Designing a nanobody against a mycobacterial DUF732 protein

The target is a DUF732 domain-containing protein from Mycobacteriaceae: MTRVFATLALLIGAAITTAPTADADQDSYLKRIEPKMAFLTRTQILTEGQKVCQLIRSGHSSSDAIPMVVEDLNMSVPSAVDLIIAAVVELGC

The starting nanobody, numbered sequentially along its chain, is: QVQLVESGGGLVQAGGSLRLSCAASGFTISPFRMAWFRRAPGKEREFVAAIYWIGGRAFYTDSVKGRFTISRDHAKNTVSLQMNSLRPEDTAVYYCAATTRPSTRHIPESYDYWGQGTRVTVSA

Predicted structure:
Amino acid sequence: MTRVFATLALLIGAAITTAPTADADQDSYLKRIEPKMAFLTRTQILTEGQKVCQLIRSGHSSSDAIPMVVEDLNMSVPSAVDLIIAAVVELGC
Amino acid sequence: QVQLVESGGGLVQAGGSLRLSCAASGFTISPFRMAWFRRAPGKEREFVAAIYWIGGRAFYTDSVKGRFTISRDHAKNTVSLQMNSLRPEDTAVYYCAATTRPSTRHIPESYDYWGQGTRVTVSA
């Protein structure tokens, strides 16, 4: 009993610091941006947000993502900016 | 310093295939987009294909759609151009190009870095 509880507590602690935050980030991102993008699928919106974060992690500014988002999703610049802001804020990039 | 080195050019009969490769090195931030341009004898450089480095979306000039495929490999830092169903009008020097600046225009002025070129000759 004691060994099982210690192991479970360690795994829960690790999961709290890593895995649940990532899932919650995706949920809050989708909740924020999905209502603004009715003509896109959830997969398109999520994938594009992940691309924005990858671009930023590769050394680019968030505004560098604007042409990519505009071309990928065939949207206006203001809409692309909304998506980029949502990705930065909610996905934590 | 950034270097782009093309390889894979050569002589091929019409209907044949070639694969061009471009090795990239020296970037301090990832490229935004990489491209292939070509210059036929007596002509200016023309756009052939481009690929976003991160997202992998590809763009092609109309005359090569369905015959050419651009791809990239993050692990090898390479961009490739698979050229199938080659025609004599595809004969040109092919240049690899890259930019770290965001742009949607597929013209030479949008690209800051260029390779030396690799010659492709397609015989009738």
């Amino acid at each position: 009993m004691t060994r099982v509880f210690a192991t479970l507590a360690l795994l829960i602690g690790a999961a709290i610091t890593t895995a649940p935050t990532a899932d919650a980030d995706q949920d809050s991102y989708l909740k924020r941006i999905e209502p603004k993008m009715a003509f896109l699928t959830r997969t398109q919106i999520l994938t594009e947000g992940q691309k924005v974060c990858q671009l930023i992690r590769s050394g680019h500014s968030s505004s560098d993502a604007i042409p990519m988002v505009v071309e990928d999703l065939n949207m206006s610049v203001p809409s692309a900016v909304d998506l980029i802001i949502a990705a930065v804020v909610e996905l934590g990039c | 310093q950034v270097q782009l080195v093309e390889s894979g050019g050569g002589l091929v009969q019409a209907g044949g295939s070639l694969r061009l490769s471009c090795a990239a090195s020296g970037f301090t931030i990832s490229p935004f987009r990489m491209a292939w341009f070509r210059r036929a004898p007596g002509k200016e450089r023309e756009f052939v294909a481009a690929i976003y480095w991160i997202g992998g979306r590809a763009f092609y000039t109309d005359s090569v759609k369905g015959r050419f495929t651009i791809s990239r490999d993050h692990a090898k830092n390479t961009v490739s151009l698979q050229m199938n169903s080659l025609r004599p009008e595809d004969t040109a020097v092919y240049y690899c190009a890259a930019t770290t600046r965001p742009s949607t225009r597929h013209i030479p002025e949008s690209y800051d870095y260029w390779g030396q070129g690799t010659r492709v000759t397609v015989s009738a």

Every structure and binding outcome described here comes from computational prediction rather than measurement.

1. The binder bearing p.Phe32Arg/p.Gly55Gln/p.Pro102Asn is predicted to fall far short of the starting design. Originally, binder Phe32 rests on target Pro67 and Met68, Pro102 meets target Asp64 and Pro67, and Gly55 grazes target Lys51. The variant cannot be placed reliably, perhaps because charged and polar groups suit the nonpolar Pro67 and Met68 poorly.

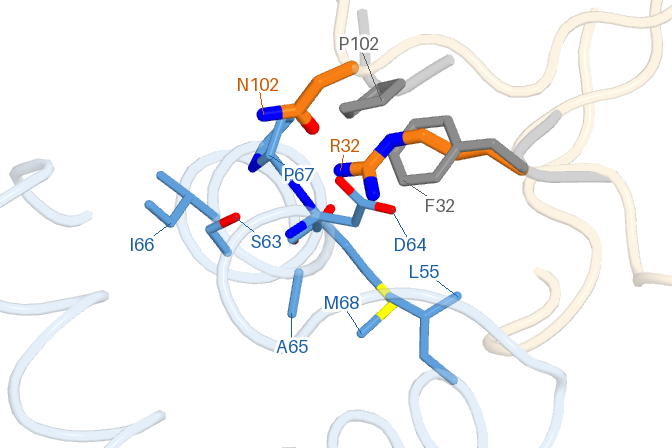
Swaps p.Phe32Arg/p.Pro102Asn are overlaid on the earlier pose, with old side chains gray, new ones orange, and target residues, including Asp64, Pro67 and Met68, blue. Here and below, any dashes link polar atoms that lie close in one sampled model; a bond that most other predictions lack is treated as absent in the text.

2. Given p.Ile29Ser/p.Ser30Leu/p.Phe32Thr, the model expects greatly diminished binding. In the binder's CDR1 loop, Ile29 initially touches target Gly59, and Ser30 hydrogen-bonds to target Ser58 and His60. No dependable complex emerges after the swaps; threonine may be too small to replace the Phe32 ring.

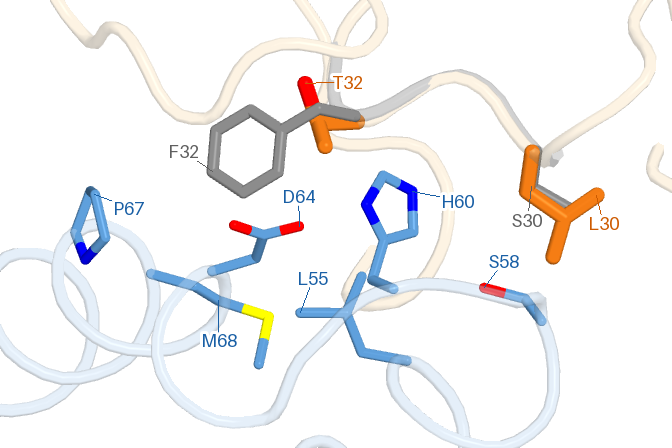
Swaps p.Ser30Leu/p.Phe32Thr are overlaid on the earlier pose near target Ser58, His60 and Met68.

3. The combination p.Ile29Glu/p.Tyr52Trp/p.Pro102Ala likely disfavors complex formation strongly. Binder Tyr52, in CDR2, lies against target Met68 and hydrogen-bonds to Glu71. Tryptophan is bulkier and lacks the hydroxyl, but the variant's placement is uncertain and no single swap can be blamed.

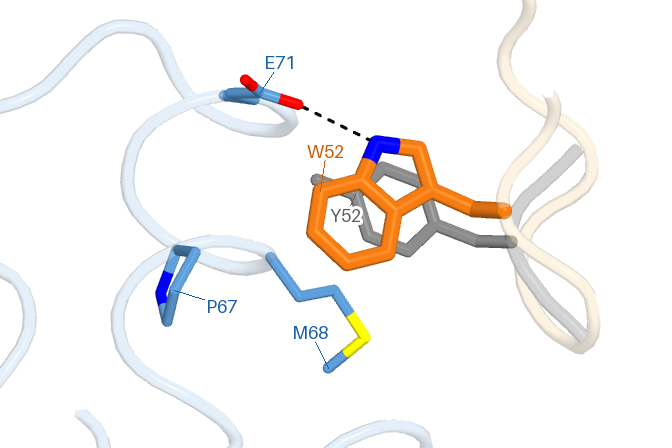
Swap p.Tyr52Trp appears beside target Pro67, Met68 and Glu71.

4. Provided p.Phe32Tyr/p.Arg57Ser/p.Phe59Tyr is present, the binder's hold is predicted to tighten greatly. Binder Tyr32 now nestles against target Leu55, His60 and Asp64, hydrogen-bonding to the backbone of Asp64 and Met68. Ser57 trades arginine's bond to the target's Glu71 backbone for bonds to Lys51 and Asp72. Tyr59 keeps phenylalanine's contact with target Glu71 and adds bonds to Asp72 and both residues' backbones. Binder His106 also gains a bond to Glu71. The added hydroxyls plausibly satisfy polar groups while the rings preserve packing. All three swaps carry forward.

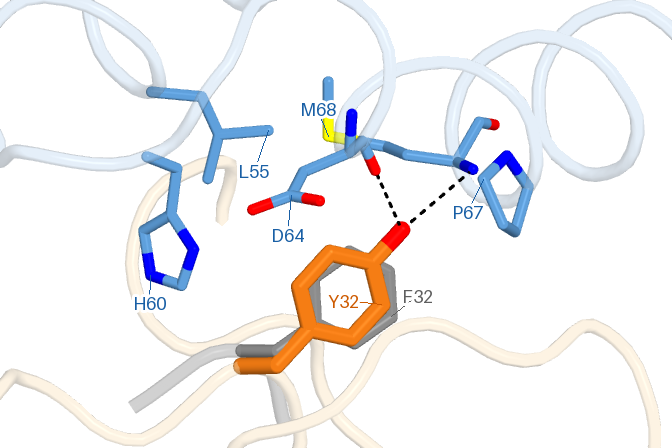
Swap p.Phe32Tyr appears among target Leu55, His60, Asp64 and Met68.

5. With p.Ser30Asp/p.Thr104Tyr, the modelled complex seems more tightly bound. Binder Asp30 makes a backbone hydrogen bond with target His60, which serine by now only brushes. In CDR3, Tyr104 reaches beyond threonine's contact with target Pro67 to Val70 and Val77, probably burying more nonpolar surface. Although binder Tyr59 loses its bond to target Glu71, this becomes the best design so far.

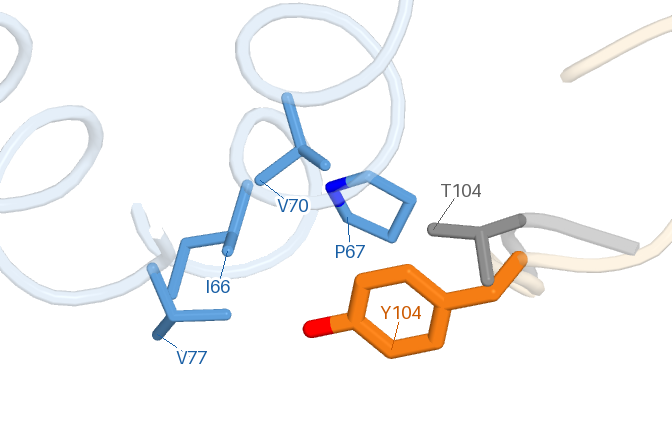
Swap p.Thr104Tyr appears beside target Pro67, Val70 and Val77.

6. The binder bearing p.Ile54Val/p.Ser57Asp/p.Tyr104Glu is predicted to badly underperform the best design so far. Beforehand, binder Ile54 touches target Gln54, Leu55 and Ser58; afterward, no trustworthy arrangement is found. Asp57 might repel target Asp72, while Glu104 would bring charge to the valine patch.

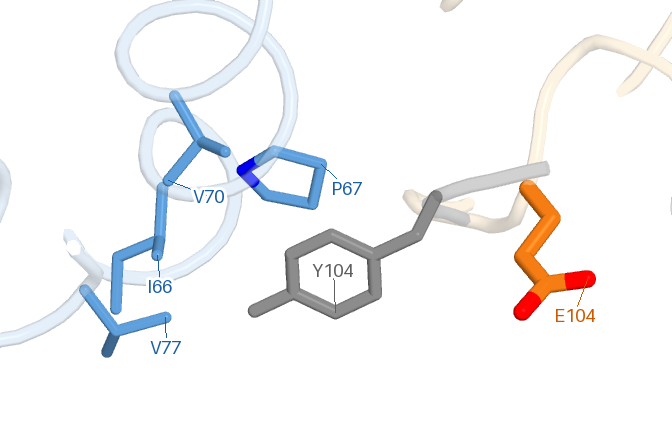
Swap p.Tyr104Glu is overlaid on the earlier pose near target Pro67, Val70 and Val77.

7. Given p.Tyr52Arg/p.Tyr104Ser/p.His106Lys, the model expects much weaker binding. Binder Arg52 replaces tyrosine's hydrogen bond with salt bridges to target Glu71 and Asp72, but approaches the target's positive Lys51. Binder positions 104 and 106 lose steady contact, and Tyr32 loses its backbone bonds. The salt bridges apparently cannot repay these costs.

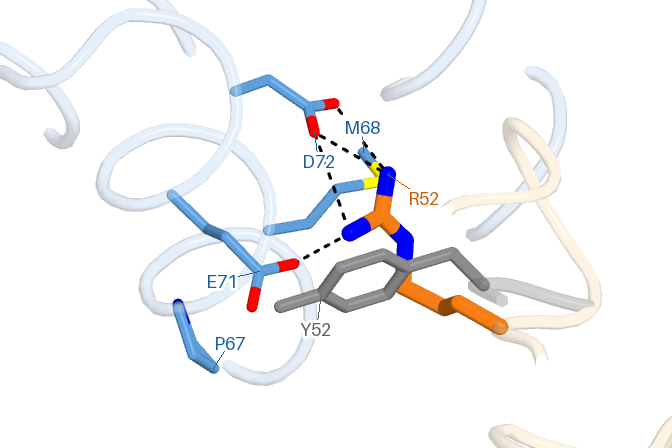
Swap p.Tyr52Arg appears beside target Met68, Glu71 and Asp72.

8. The combination p.Ser57Gly/p.Tyr59Phe/p.Tyr104Ser likely disfavors complex formation. Without hydroxyls, binder positions 57 and 59 give up their hydrogen bonds around target Lys51 and Asp72. Ser104 touches target Pro67 and Glu71 but misses the valines, so both polar and nonpolar losses may contribute.

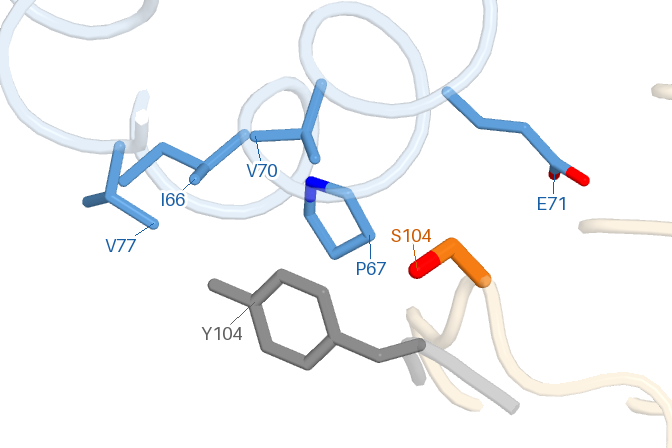
Swap p.Tyr104Ser appears beside target Pro67, Val70, Glu71 and Val77.

9. With p.Tyr32Asn/p.Tyr59His present, the binder's hold is predicted to loosen sharply. Binder Asn32 keeps a bond to the target's Asp64 backbone but loses the ring's packing. His59 bonds to target Glu71 instead of Asp72, and binder His106 lets go of Glu71. Hydrogen bonding alone seems a poor substitute for these tyrosines.

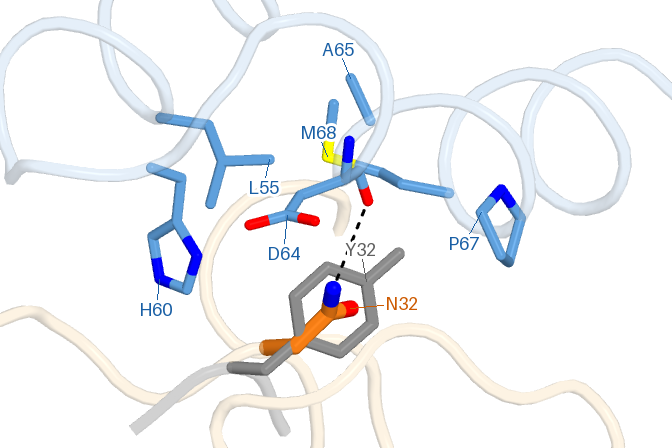
Swap p.Tyr32Asn appears among target Leu55, His60 and Asp64.

10. With p.Ile29Arg/p.Asp30Ala/p.Ile54Val, the computed complex seems more tightly bound. Binder Arg29 bonds to the backbone of target Gly59, whereas isoleucine merely skims His60. Ala30 retains the backbone bond with target His60, suggesting that the acid is dispensable. Val54 stays against target Gln54 and Leu55 but leaves Ser58, and binder Tyr59 regains its bond to target Glu71. These swaps carry forward.

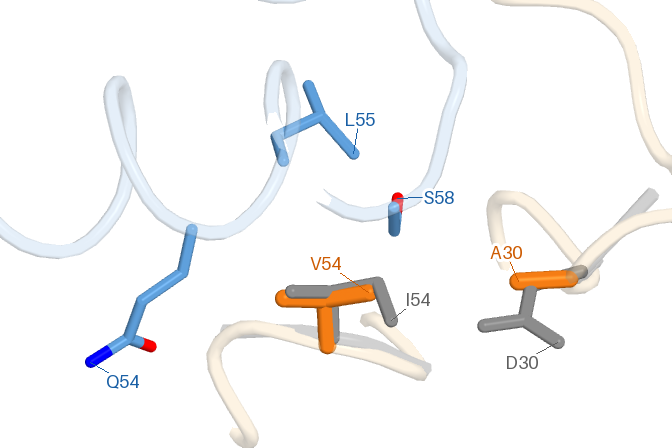
Swaps p.Asp30Ala/p.Ile54Val appear with target Gln54, Leu55 and Ser58.

11. The binder bearing p.Val54Met/p.Pro102His is predicted to trail the best design so far by a wide margin. Compact residues, binder Val54 against target Leu55 and Pro102 against target Asp64 and Pro67, give way to larger ones. Crowding is plausible, though there is no reliable structure to confirm it.

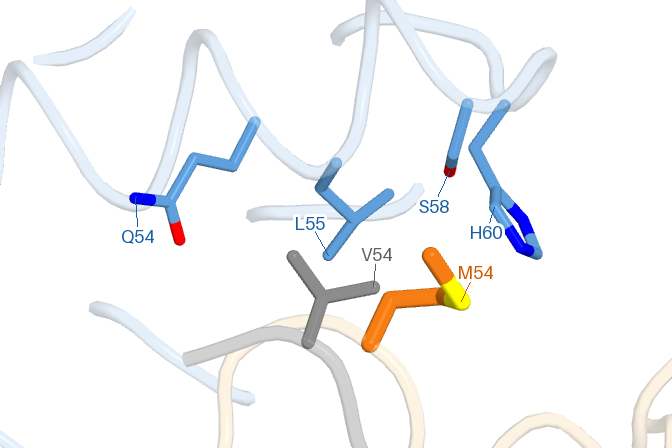
Swap p.Val54Met appears beside target Gln54, Leu55 and Ser58.

12. Given p.Tyr52Gly/p.Thr100Asn, the model expects severely diminished binding and cannot position the binder convincingly. Glycine removes the side chain that covers target Met68 and bonds to Glu71. Binder Thr100 hardly reaches target His60, but its swap may also matter.

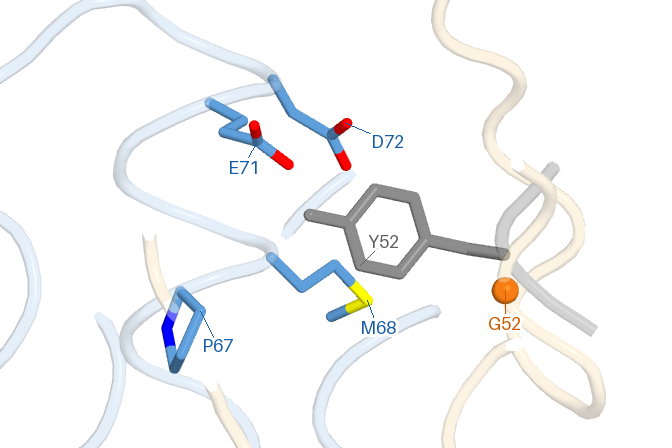
Swap p.Tyr52Gly appears beside target Met68 and Glu71.

13. The combination p.Arg29Ile/p.Tyr59Phe/p.Tyr104Thr likely disfavors complex formation heavily. Binder Ile29 leans on target Gly59 and His60 without arginine's hydrogen bond. Phe59 touches target Glu71 but makes no bonds, and Thr104 keeps target Pro67 while losing Val77. Each position stays in contact, yet seems to contribute less.

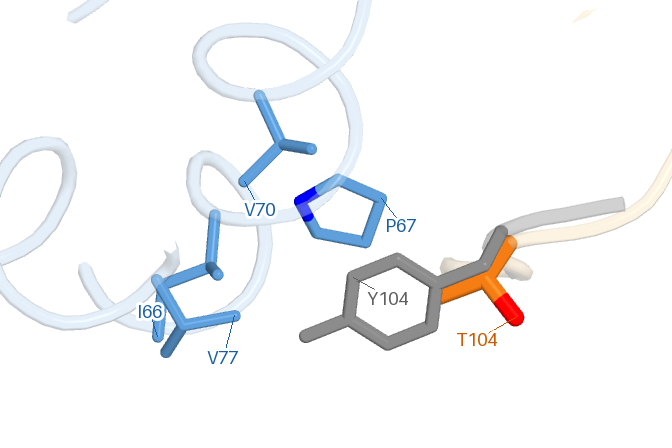
Swap p.Tyr104Thr appears beside target Pro67, Val70 and Val77.

14. Provided p.Tyr32Thr/p.Ser57Thr/p.Ser103Thr is present, the binder's hold is expected to loosen greatly. Its new contacts are unresolved. Binder Thr32 probably cannot span target Leu55, His60 and Asp64 as tyrosine does, and branching at 57 might disturb the bond to target Asp72. The replaced Ser103 only grazes target Pro67.

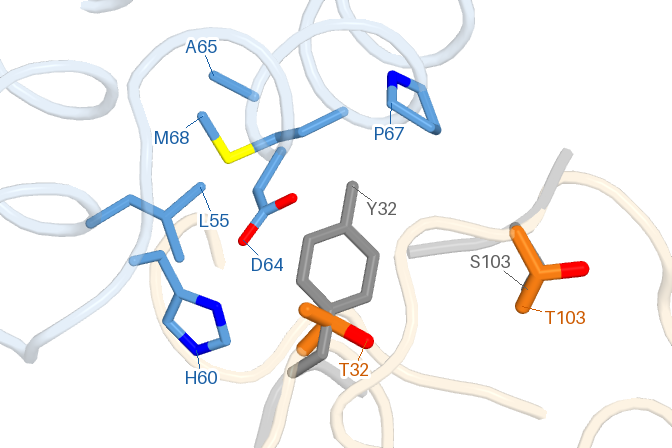
Swaps p.Tyr32Thr/p.Ser103Thr appear with target His60, Asp64 and Pro67.

15. With p.Arg29Glu/p.Tyr32Arg/p.Val54Met, the modelled complex seems far more loosely bound, with no settled geometry. The swaps reverse the charge beside target Gly59, remove the ring against target His60, and lengthen the side chain facing target Gln54. Flexible arginine may be unable to reproduce tyrosine's fit.

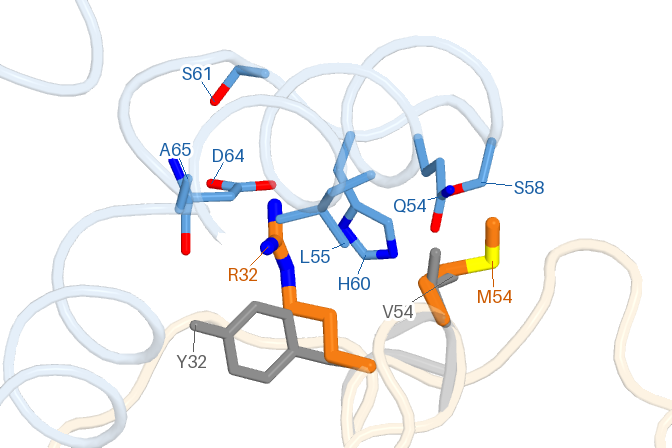
Swaps p.Tyr32Arg/p.Val54Met are overlaid on the earlier pose near target Gln54, Leu55 and His60.

16. The binder bearing p.Tyr32Thr/p.Ser57Met is predicted to fare much worse than the best design so far. No clear binding mode emerges. Losing the ring against target Leu55 and His60 may again be costly, and methionine lacks serine's hydroxyl for bonding to target Asp72.

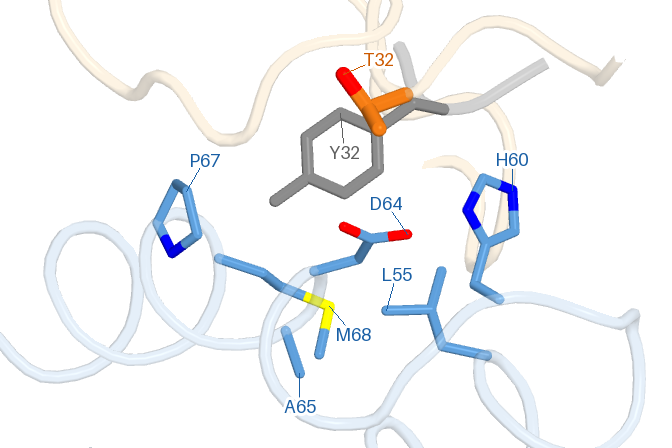
Swap p.Tyr32Thr appears among target Leu55, His60, Asp64 and Met68.

17. Given p.Val54Ile/p.Ser57Gly/p.Tyr59Phe, the model expects diminished binding. Binder Ile54 recovers contact with target Ser58, and Phe59 rests on target Glu71 and Asp72, but neither Gly57 nor Phe59 hydrogen-bonds there. Extra packing apparently fails to replace those bonds.

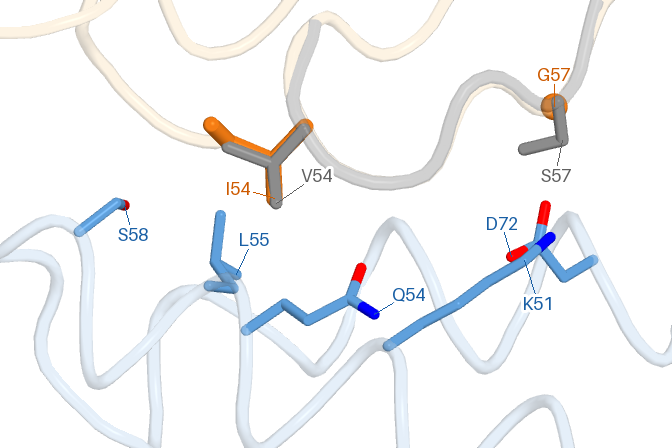
Swaps p.Val54Ile/p.Ser57Gly appear with target Lys51, Gln54, Ser58 and Asp72.

The best design overall comes from trial 10, building on trials 4 and 5, and is predicted to bind far better than the start: QVQLVESGGGLVQAGGSLRLSCAASGFTRAPYRMAWFRRAPGKEREFVAAIYWVGGSAYYTDSVKGRFTISRDHAKNTVSLQMNSLRPEDTAVYYCAATTRPSYRHIPESYDYWGQGTRVTVSA

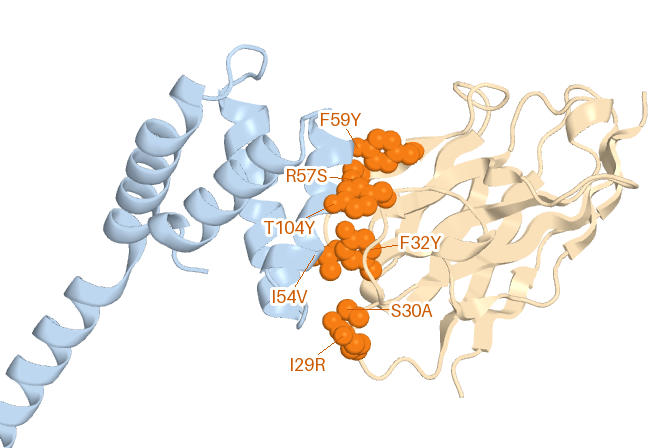
The whole final complex shows the target in pale blue, the binder in pale orange, and side chains that differ from the start as orange spheres.

The predictions favor an interface carried by binder tyrosines. Tyr32 fits against target Leu55, His60 and Asp64 and bonds to the helix backbone. Tyr52 covers target Met68 and bonds to Glu71, Tyr59 bonds to target Glu71 and Asp72, and Tyr104 covers the nonpolar patch around target Pro67 and Val77.

Around these, the favored binder has hydrogen-bonding Ser57 and His106 facing the target's acidic pair, compact Val54 and Pro102, and Arg29 and Ala30 along the target's Gly59–His60 loop. Since swaps always come in groups, these individual roles remain inferences. The predictions argue against replacing the tyrosines with small or charged residues, removing the hydroxyls at binder positions 57 and 59, or enlarging positions 54 and 102 together.